# Exploring an antibody's interface with a DUF5133 protein

A glutamate projects from a helix of the target, a DUF5133 domain-containing protein from Actinomycetes, placing a negative charge beside a patch of alanines and leucines. This series of antibody Fv variants explored that site. Every structure, and every gain, loss or lack of change, was estimated by computation rather than measured.

Target sequence: MLVPDPKVVRQLLTRYATLRIAHAEKETPRTAQDLAEVGNALCALMGVTCVHEAIAAADEVLLAAGRRTGTAAGGERDLPLAV

Starting antibody: VH: QVQLVQSGAEVKKPGASVKVSCKASGYTFTRYIMNWMRQAPGQGLEWMGWILVIYNYSTYADKFQGRVTFTLDTSISTAYMELSRLRSDDTAVYYCARQFLSGSAALDYWGQGTLVTVSS VL: DVVMTQSPLSLPVTLGQPASISCRSSQSLLNFEGKNFLHWYLQKPGQSPQLLIYLASNRFSGVPDRFSGSGSGTDFTLKISRVEAEDVGVYYCMQSPKQPPTFGQGTKLEIK

Modelled complex:
């Protein structure tokens, strides 16, 4: 199975976080549905059964992507990941 | 009244490509994940992949990677599956199916199926 | 891949009698929220599959209450309390969303 595209992973994770805040501030049928949709998409993207696991897996993809873009040239890095 | 209506049966020669359409109605197309399955004559169901419609992002089963492409025309609520370099063992009924929003990942509504016959 | 194994593969049943179909997965389908990601479908002759049961035990809208699902982890059962003529077809279990989603081989239910 191919590793998900980090750009899509970031888009989904960002949207999930935004909708979670919006839903917590004002619970509406629309925000509940939007949150369920993005949560389902995130779980499908990451191949897991719950959104908590999906977020953890998505974070790992983004961290790995940051290491590939930020650290390859030097070989010896203690720098934190950018993402 | 959710409905998925697929394009008609096709007969193809080995080496050709086929493009199956799946027109959705009765729901907001961009809010759901669309799945593609196939079923060879007298055989069971095989998952081909899915597309996150809102992101136009596809995941393909390893067996089909490199031969299958999912595309969309959201202006007409239609999903497409194109399978290239057809072989005789690609003869099957191809299905689109919508993924249920319940968080279950179940496939709640299916298209009627499209028979693709690949014959020499 | 999660392998889904159904038994029996062929199930002749007398009208009005109960039927039971087993599905076993090679990995647990239970998540830490207590949900079992196992779904059941019926494909009637000449038709596309239709959802019967989702998350092991929930009947989908419009499905008669003679259908019930049970089980947890790796061992699941679909029961029909009284088989009717319209129940003829092939029953599939499916796991999703672990990639790749996979189906059992199918159980063909026929009236004797």
């Amino acid at each position: 199975m191919l590793v998900p595209d980090p750009k899509v992973v970031r888009q989904l994770l960002t949207r999930y976080a935004t909708l979670r805040i919006a839903h917590a501030e004002k619970e509406t049928p629309r925000t509940a549905q939007d949150l369920a949709e993005v949560g389902n998409a995130l779980c499908a993207l990451m191949g897991v059964t719950c959104v908590h696991e999906a977020i953890a897996a998505a974070d790992e993809v983004l961290l790995a992507a940051g290491r590939r873009t930020g650290t390859a040239a030097g070989g010896e890095r203690d720098l934190p990941l950018a993402v | 009244q959710v409905q998925l209506v697929q394009s008609g049966a096709e007969v193809k020669k080995p080496g050709a490509s086929v493009k199956v359409s799946c027109k959705a109605s009765g729901y907001t197309f961009t809010r759901y994940i669309m799945n593609w399955m196939r079923q060879a004559p007298g055989q069971g169901l095989e998952w081909m992949g899915w597309i996150l419609v809102i992101y136009n992002y596809s995941t393909y089963a390893d067996k089909f990677q490199g031969r299958v492409t999912f595309t969309l025309d959201t202006s007409i609520s239609t999903a497409y599956m194109e399978l290239s370099r057809l072989r005789s063992d690609d003869t099957a009924v191809y299905y689109c199916a919508r993924q249920f929003l319940s968080g279950s990942a179940a496939l709640d509504y299916w298209g009627q199926g499209t028979l693709v016959t690949v014959s020499s | 891949d999660v392998v889904m194994t159904q038994s029996p593969l062929s199930l002749p049943v007398t009208l009005g009698q109960p039927a039971s179909i087993s599905c076993r997965s090679s990995q647990s389908l239970l998540n830490f929220e207590g949900k079992n990601f196992l779904h059941w479908y019926l494909q009637k002759p000449g038709q596309s599959p239709q959802l019967l049961i989702y998350l092991a035990s929930n009947r989908f809208s419009g499905v008669p209450d003679r259908f019930s699902g049970s089980g947890s982890g790796t061992d699941f059962t679909l029961k029909i309390s009284r088989v009717e003529a319209e129940d003829v077809g092939v029953y599939y279990c499916m796991q999703s969303p672990k990639q790749p989603p996979t189906f059992g081989q199918g159980t063909k239910l026929e009236i004797k």

The prefixes H: and L: mark the antibody's heavy and light chains, and target residues have no prefix. Numbering is sequential along each chain.

At the start, H:Arg31 formed salt bridges with that glutamate, Glu37, and with Asp34. CDR-H2 covered the nonpolar patch around Leu12, Ala41, Ala44 and Leu45, while the light chain lay near Thr49 and Cys50. Each candidate was built from the current lead, initially this antibody, and compared with it.

## 1. H:Leu52 to Met and H:Leu101 to Asn

In CDR-H2, H:Leu52 rested against Ala41 and Leu45. In CDR-H3, H:Leu101 touched Glu37 and made a backbone hydrogen bond to Asn40.

The modelled interaction got stronger, and this candidate became the current lead. H:Met52 additionally reached Leu12, H:Asn101 hydrogen-bonded to Glu37, and H:Trp50 gained contact with Leu45. An amide may suit a neighbouring carboxylate, but neither mutation was tested alone here.

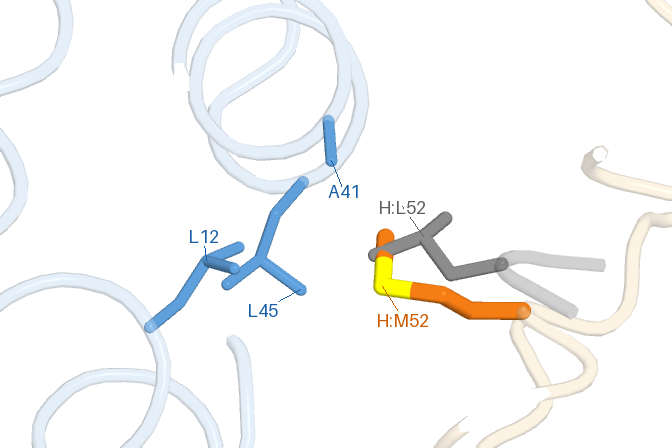
H:Leu52 to Met, with the old side chain gray, the new one orange, and target residues Leu12, Ala41 and Leu45 blue. These views use one predicted model apiece and draw its polar contacts as dashes; the discussion ignores those that don't recur across predictions.

## 2. L:Pro97 to Leu

L:Pro97, in CDR-L3, sat against Thr49 in a target loop.

The modelled interface was essentially unchanged, so the current lead stayed. Leucine also met Thr49, although L:Phe32 lost Cys50 and L:Gln99 lost a hydrogen bond to the Ala44 backbone. Either nonpolar side chain apparently served here.

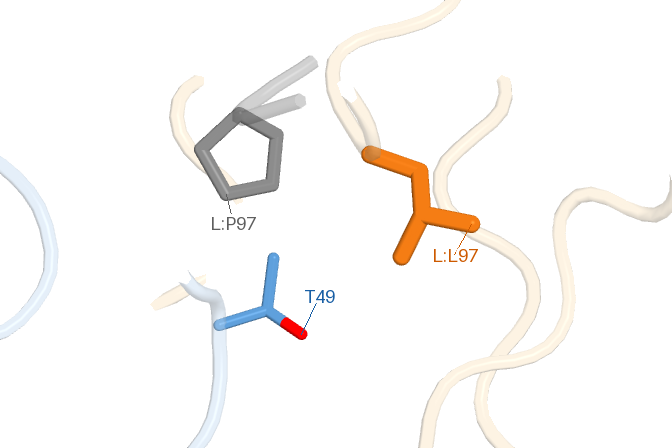
L:Pro97 to Leu beside Thr49, with the old binder laid onto the new pose.

## 3. H:Arg31 to Lys and L:Gln99 to Val

H:Arg31, in CDR-H1, paired with Asp34 and Glu37, while L:Gln99, in CDR-L3, hydrogen-bonded to the Ala44 backbone.

The modelled interaction weakened, and the pair was dropped. Lysine retained the salt bridges but lay near the similarly charged Arg30, and valine had no lasting target contact. H:Trp50 also lost Leu45, and H:Met52 lost Leu12. Repulsion, the missing hydrogen bond or looser packing could each have contributed.

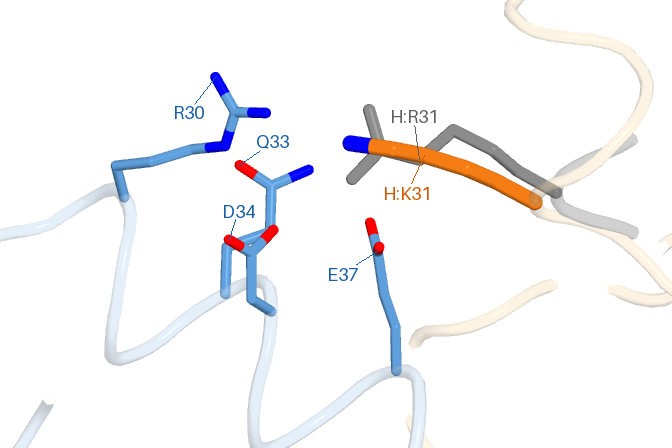
H:Arg31 to Lys among Arg30, Gln33, Asp34 and Glu37.

## 4. H:Arg31 to His and L:Glu33 to Arg

H:Arg31 bridged to Asp34 and Glu37, whereas L:Glu33, in CDR-L1, only grazed Thr49.

The modelled interface deteriorated sharply, and neither mutation was kept. No reliable binding arrangement emerged, leaving the new contacts unknown. Histidine, shorter than arginine and mostly neutral, probably could not replace the salt bridges, though the light-chain charge reversal may also have mattered.

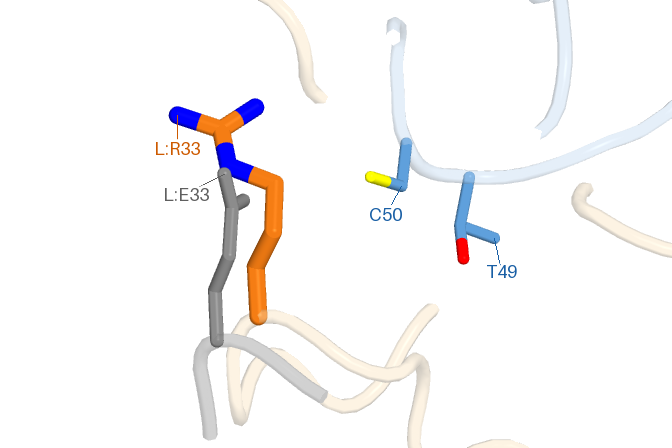
L:Glu33 to Arg near Thr49 and Cys50, with the variant laid onto the earlier design's pose.

## 5. H:Ile54 to Arg and H:Phe100 to Val

Neither H:Ile54, in CDR-H2, nor H:Phe100, in CDR-H3, touched the target consistently.

Together the mutations improved the modelled interface and entered the current lead. H:Arg54 formed a salt bridge with Glu37 despite lying near Arg15. H:Val100 made a backbone hydrogen bond to Asn40, which H:Asn101 now touched as well. Engaging previously idle positions plausibly explains the gain, though their shares cannot be separated.

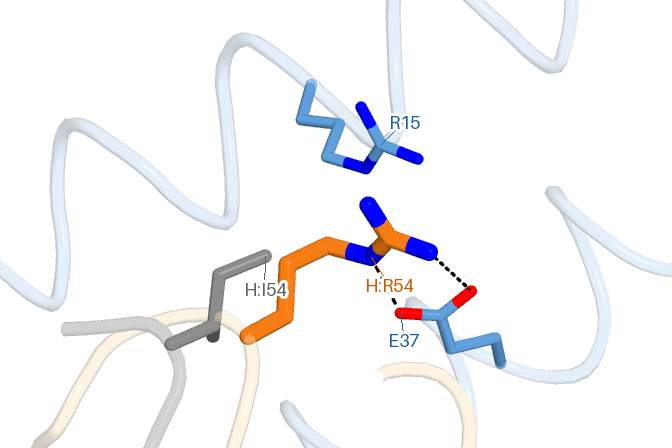
H:Ile54 to Arg with Arg15 and Glu37.

## 6. H:Met52 to Leu

This mutation restored the starting residue where methionine contacted Leu12, Ala41 and Leu45.

The modelled interaction grew stronger, and leucine was carried forward. It touched only Leu45, so the contacts do not explain the gain; perhaps its less flexible side chain was easier to hold in place. The result hints that H:Asn101 drove the improvement in candidate 1, although the surrounding residues had since changed.

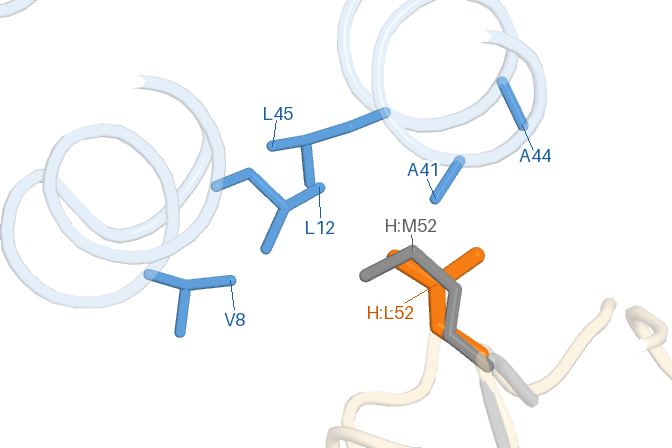
H:Met52 to Leu amid Val8, Leu12, Ala41, Ala44 and Leu45.

## 7. H:Tyr55 to Leu and H:Tyr57 to Asn

In CDR-H2, H:Tyr55 lay against Gln11, Leu12 and Arg15, hydrogen-bonding to the last. H:Tyr57 covered Asp5, Val8 and Leu45 and hydrogen-bonded to the Asp5 backbone.

A much weaker modelled interaction left the current lead in place. H:Leu55 retained only Leu12, and H:Asn57 only Val8. Tyrosine combines a broad ring with a hydroxyl group, and the smaller replacements probably could not supply both packing and polar reach.

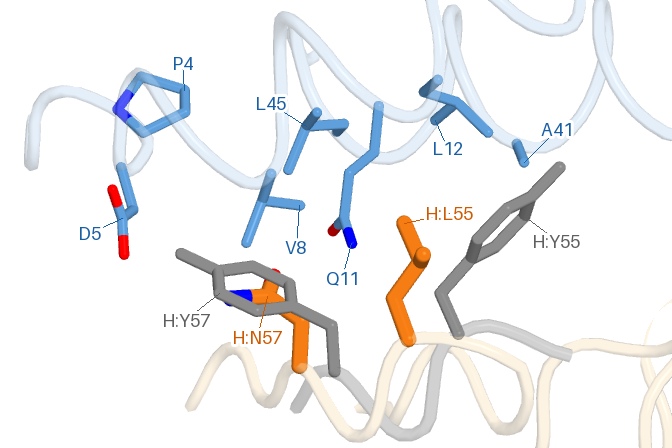
H:Tyr55 to Leu and H:Tyr57 to Asn, with Pro4, Asp5, Val8, Gln11, Leu12, Ala41 and Leu45.

## 8. H:Asn101 to Val

In the current lead, H:Asn101 leaned on Asn40.

The modelled interaction held about steady, and asparagine stayed. Valine settled against Ala36 and Glu37 instead. One contact seemingly compensated for another, suggesting that this position did not require a polar side chain.

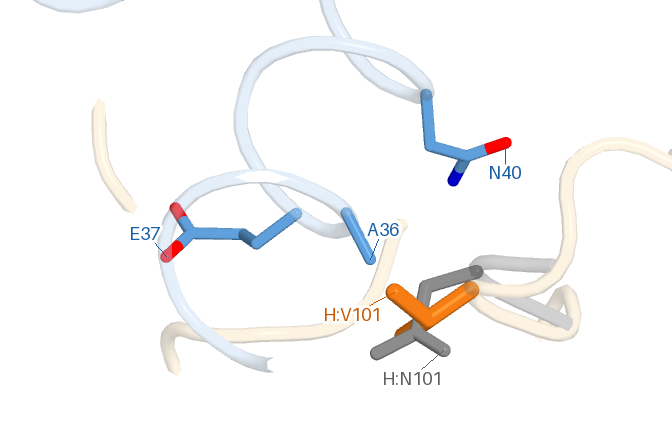
H:Asn101 to Val near Ala36, Glu37 and Asn40.

## 9. H:Ile33 to Asn and L:Phe32 to Leu

H:Ile33, in CDR-H1, brushed Asn40, Ala41 and Ala44. L:Phe32, in CDR-L1, rested on Cys50 and Glu53.

The modelled interface deteriorated, and the candidate was set aside. H:Asn33 skimmed only Ala44, and L:Leu32 kept only Glu53. L:Gln99 gained a hydrogen bond to the Leu45 backbone, but L:Asn31 lost its bond to Thr49 and H:Asn101 left Asn40. A polar group beside the alanines may have been costly, though it was not tested separately.

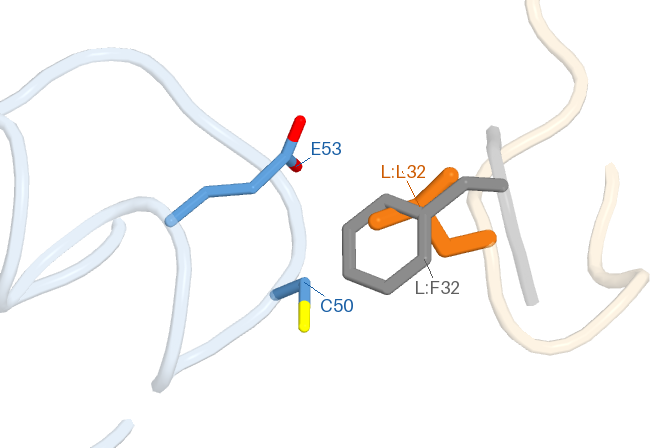
L:Phe32 to Leu beside Cys50 and Glu53.

## 10. L:Phe32 to Gly

This mutation removed the side chain that lay against Cys50 and Glu53.

The modelled interaction was about as strong as before, and the current lead was retained. Glycine made no persistent contact, while H:Leu52 shifted from Leu45 to Ala41. The ring thus seemed dispensable, which points toward H:Ile33 to Asn as the likelier liability in candidate 9.

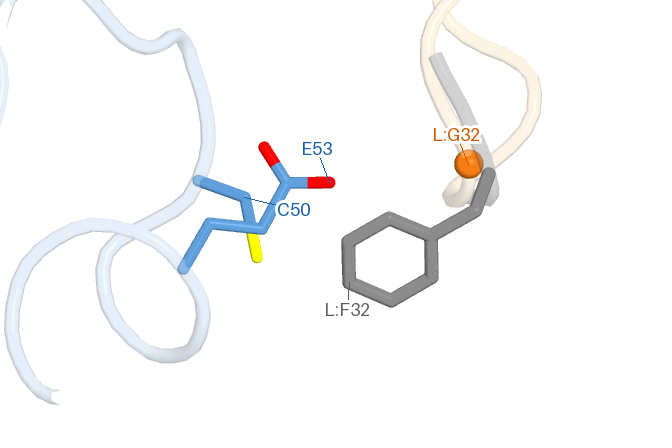
L:Phe32 to Gly with Cys50 and Glu53.

## 11. H:Tyr57 to Arg and H:Asn101 to Ser

H:Tyr57 spanned Asp5, Val8 and Leu45 and bonded to the Asp5 backbone, while H:Asn101 touched Asn40.

The modelled interaction became far weaker, and both mutations were discarded. The pose was too uncertain to assign contacts. Since H:Asn101 had tolerated one substitution, the likelier cause was replacing an aromatic ring with a charge beside nonpolar Val8 and Leu45, though serine cannot be cleared.

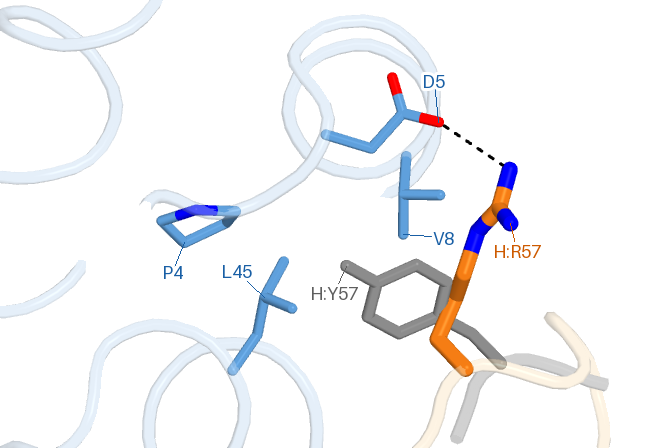
H:Tyr57 to Arg near Pro4, Asp5, Val8 and Leu45.

## 12. H:Arg31 to Asn and H:Tyr55 to Gly

H:Arg31 sat near Arg30, touched Gln33 and paired with Asp34 and Glu37. H:Tyr55 engaged Gln11, Leu12 and Arg15.

With this pair the modelled interface deteriorated severely, so the current lead stood. The antibody could not be placed with confidence. Removing a positive charge and a large ring together probably undermined both the salt bridges and the helix packing.

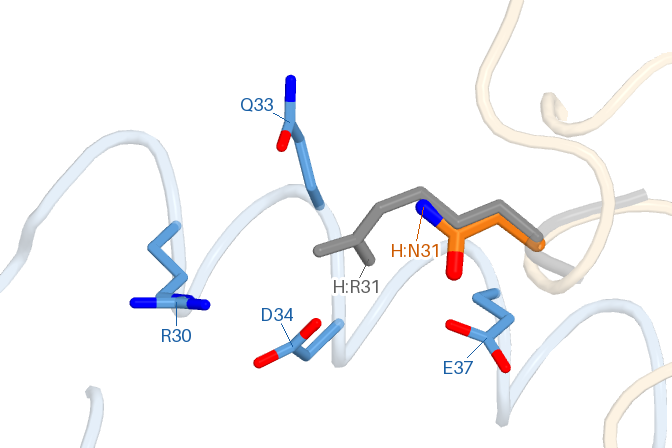
H:Arg31 to Asn among Arg30, Gln33, Asp34 and Glu37, with the variant laid onto the earlier design's pose.

## 13. H:Leu52 to Phe and L:Asn31 to His

H:Leu52 touched Leu45, while L:Asn31, in CDR-L1, lay against Thr49 and hydrogen-bonded to it.

The modelled interaction weakened greatly, and neither mutation advanced. Phenylalanine reached Ala41, Ala44 and Leu45, and histidine met Thr49 without the hydrogen bond. H:Asn101 lost Asn40, and L:Phe32 lost Glu53. The bulkier ring may have displaced neighbouring loops, or the missing bond may have mattered.

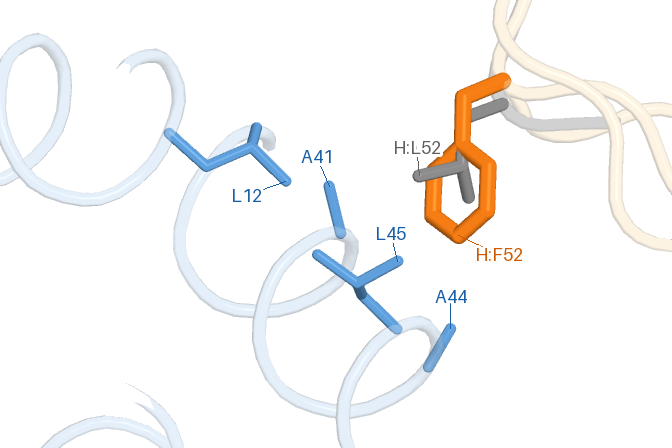
H:Leu52 to Phe amid Leu12, Ala41, Ala44 and Leu45.

## 14. L:Phe32 to Ser and L:Pro97 to Phe

L:Phe32 covered Cys50 and Glu53, and L:Pro97 met Thr49.

The modelled interface improved, making this the current lead. Serine hydrogen-bonded to Glu53, while L:Phe97 only grazed Thr49. L:Glu33 gained Cys50, H:Leu52 moved from Leu45 to Ala41, H:Asn101 moved from Asn40 to Glu37, and L:Gln99 lost its bond to Ala44. A hydroxyl offers Glu53 a partner that phenylalanine, leucine and glycine lack, which may have helped, but the credit belongs to the pair.

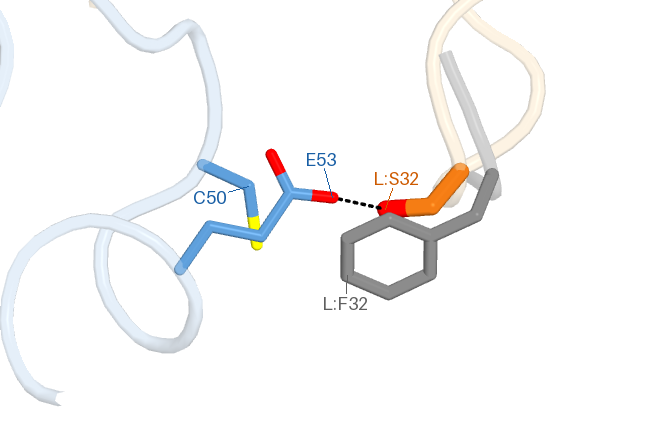
L:Phe32 to Ser beside Cys50 and Glu53.

## 15. H:Tyr57 to Ile and L:Phe97 to Pro

H:Tyr57 still bonded to the Asp5 backbone and contacted Asp5, Val8 and Leu45. L:Phe97 lightly touched Thr49.

The modelled interaction got weaker, and the pair was rejected. Isoleucine kept only Val8, while proline settled back against Thr49. H:Tyr55 traded packing against Gln11 for Arg15, H:Asn101 lost Glu37, and L:Gln99 regained its bond to Ala44. Losing the tyrosine was the likelier cause, consistent with candidates 7 and 11.

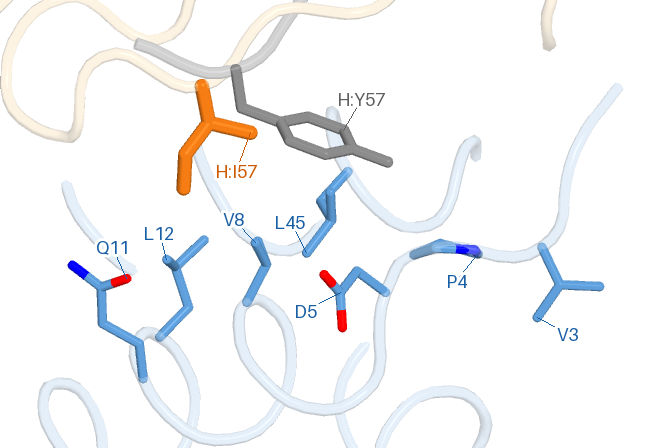
H:Tyr57 to Ile with Val3, Pro4, Asp5, Val8, Gln11, Leu12 and Leu45.

## The resulting design

Candidate 14 was the best overall, with a confidently predicted interface and a far stronger modelled interaction than the start. It carried H:Ile54 to Arg, H:Phe100 to Val, H:Leu101 to Asn, L:Phe32 to Ser and L:Pro97 to Phe.

Final antibody: VH: QVQLVQSGAEVKKPGASVKVSCKASGYTFTRYIMNWMRQAPGQGLEWMGWILVRYNYSTYADKFQGRVTFTLDTSISTAYMELSRLRSDDTAVYYCARQVNSGSAALDYWGQGTLVTVSS VL: DVVMTQSPLSLPVTLGQPASISCRSSQSLLNSEGKNFLHWYLQKPGQSPQLLIYLASNRFSGVPDRFSGSGSGTDFTLKISRVEAEDVGVYYCMQSFKQPPTFGQGTKLEIK

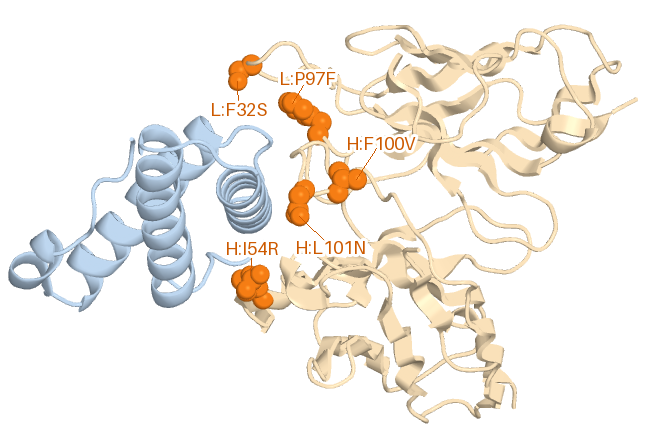
The final complex, with the target pale blue, the binder pale orange, and side chains that differ from the start as orange spheres.

## What this target wants from a binder

The predictions favor arginines facing the acidic helix: H:Arg31 for Asp34 and Glu37, and H:Arg54 for Glu37. They also favor H:Tyr55 and H:Tyr57, which combine packing with hydrogen bonds, and the medium-sized, nonpolar H:Leu52 near Ala41 and Leu45. Around this core, they prefer H:Val100 beside Asn40 and small hydrogen-bonding side chains in the light chain, L:Asn31 for Thr49 and L:Ser32 for Glu53. Positions H:101 and L:97 appear more permissive.

The predictions argue against replacing H:Arg31 or either tyrosine, putting an aromatic ring at H:52, or making H:33 polar. Each of those warnings rests on paired mutations, so they are firmest where different pairs agreed, as at H:Arg31 and H:Tyr57.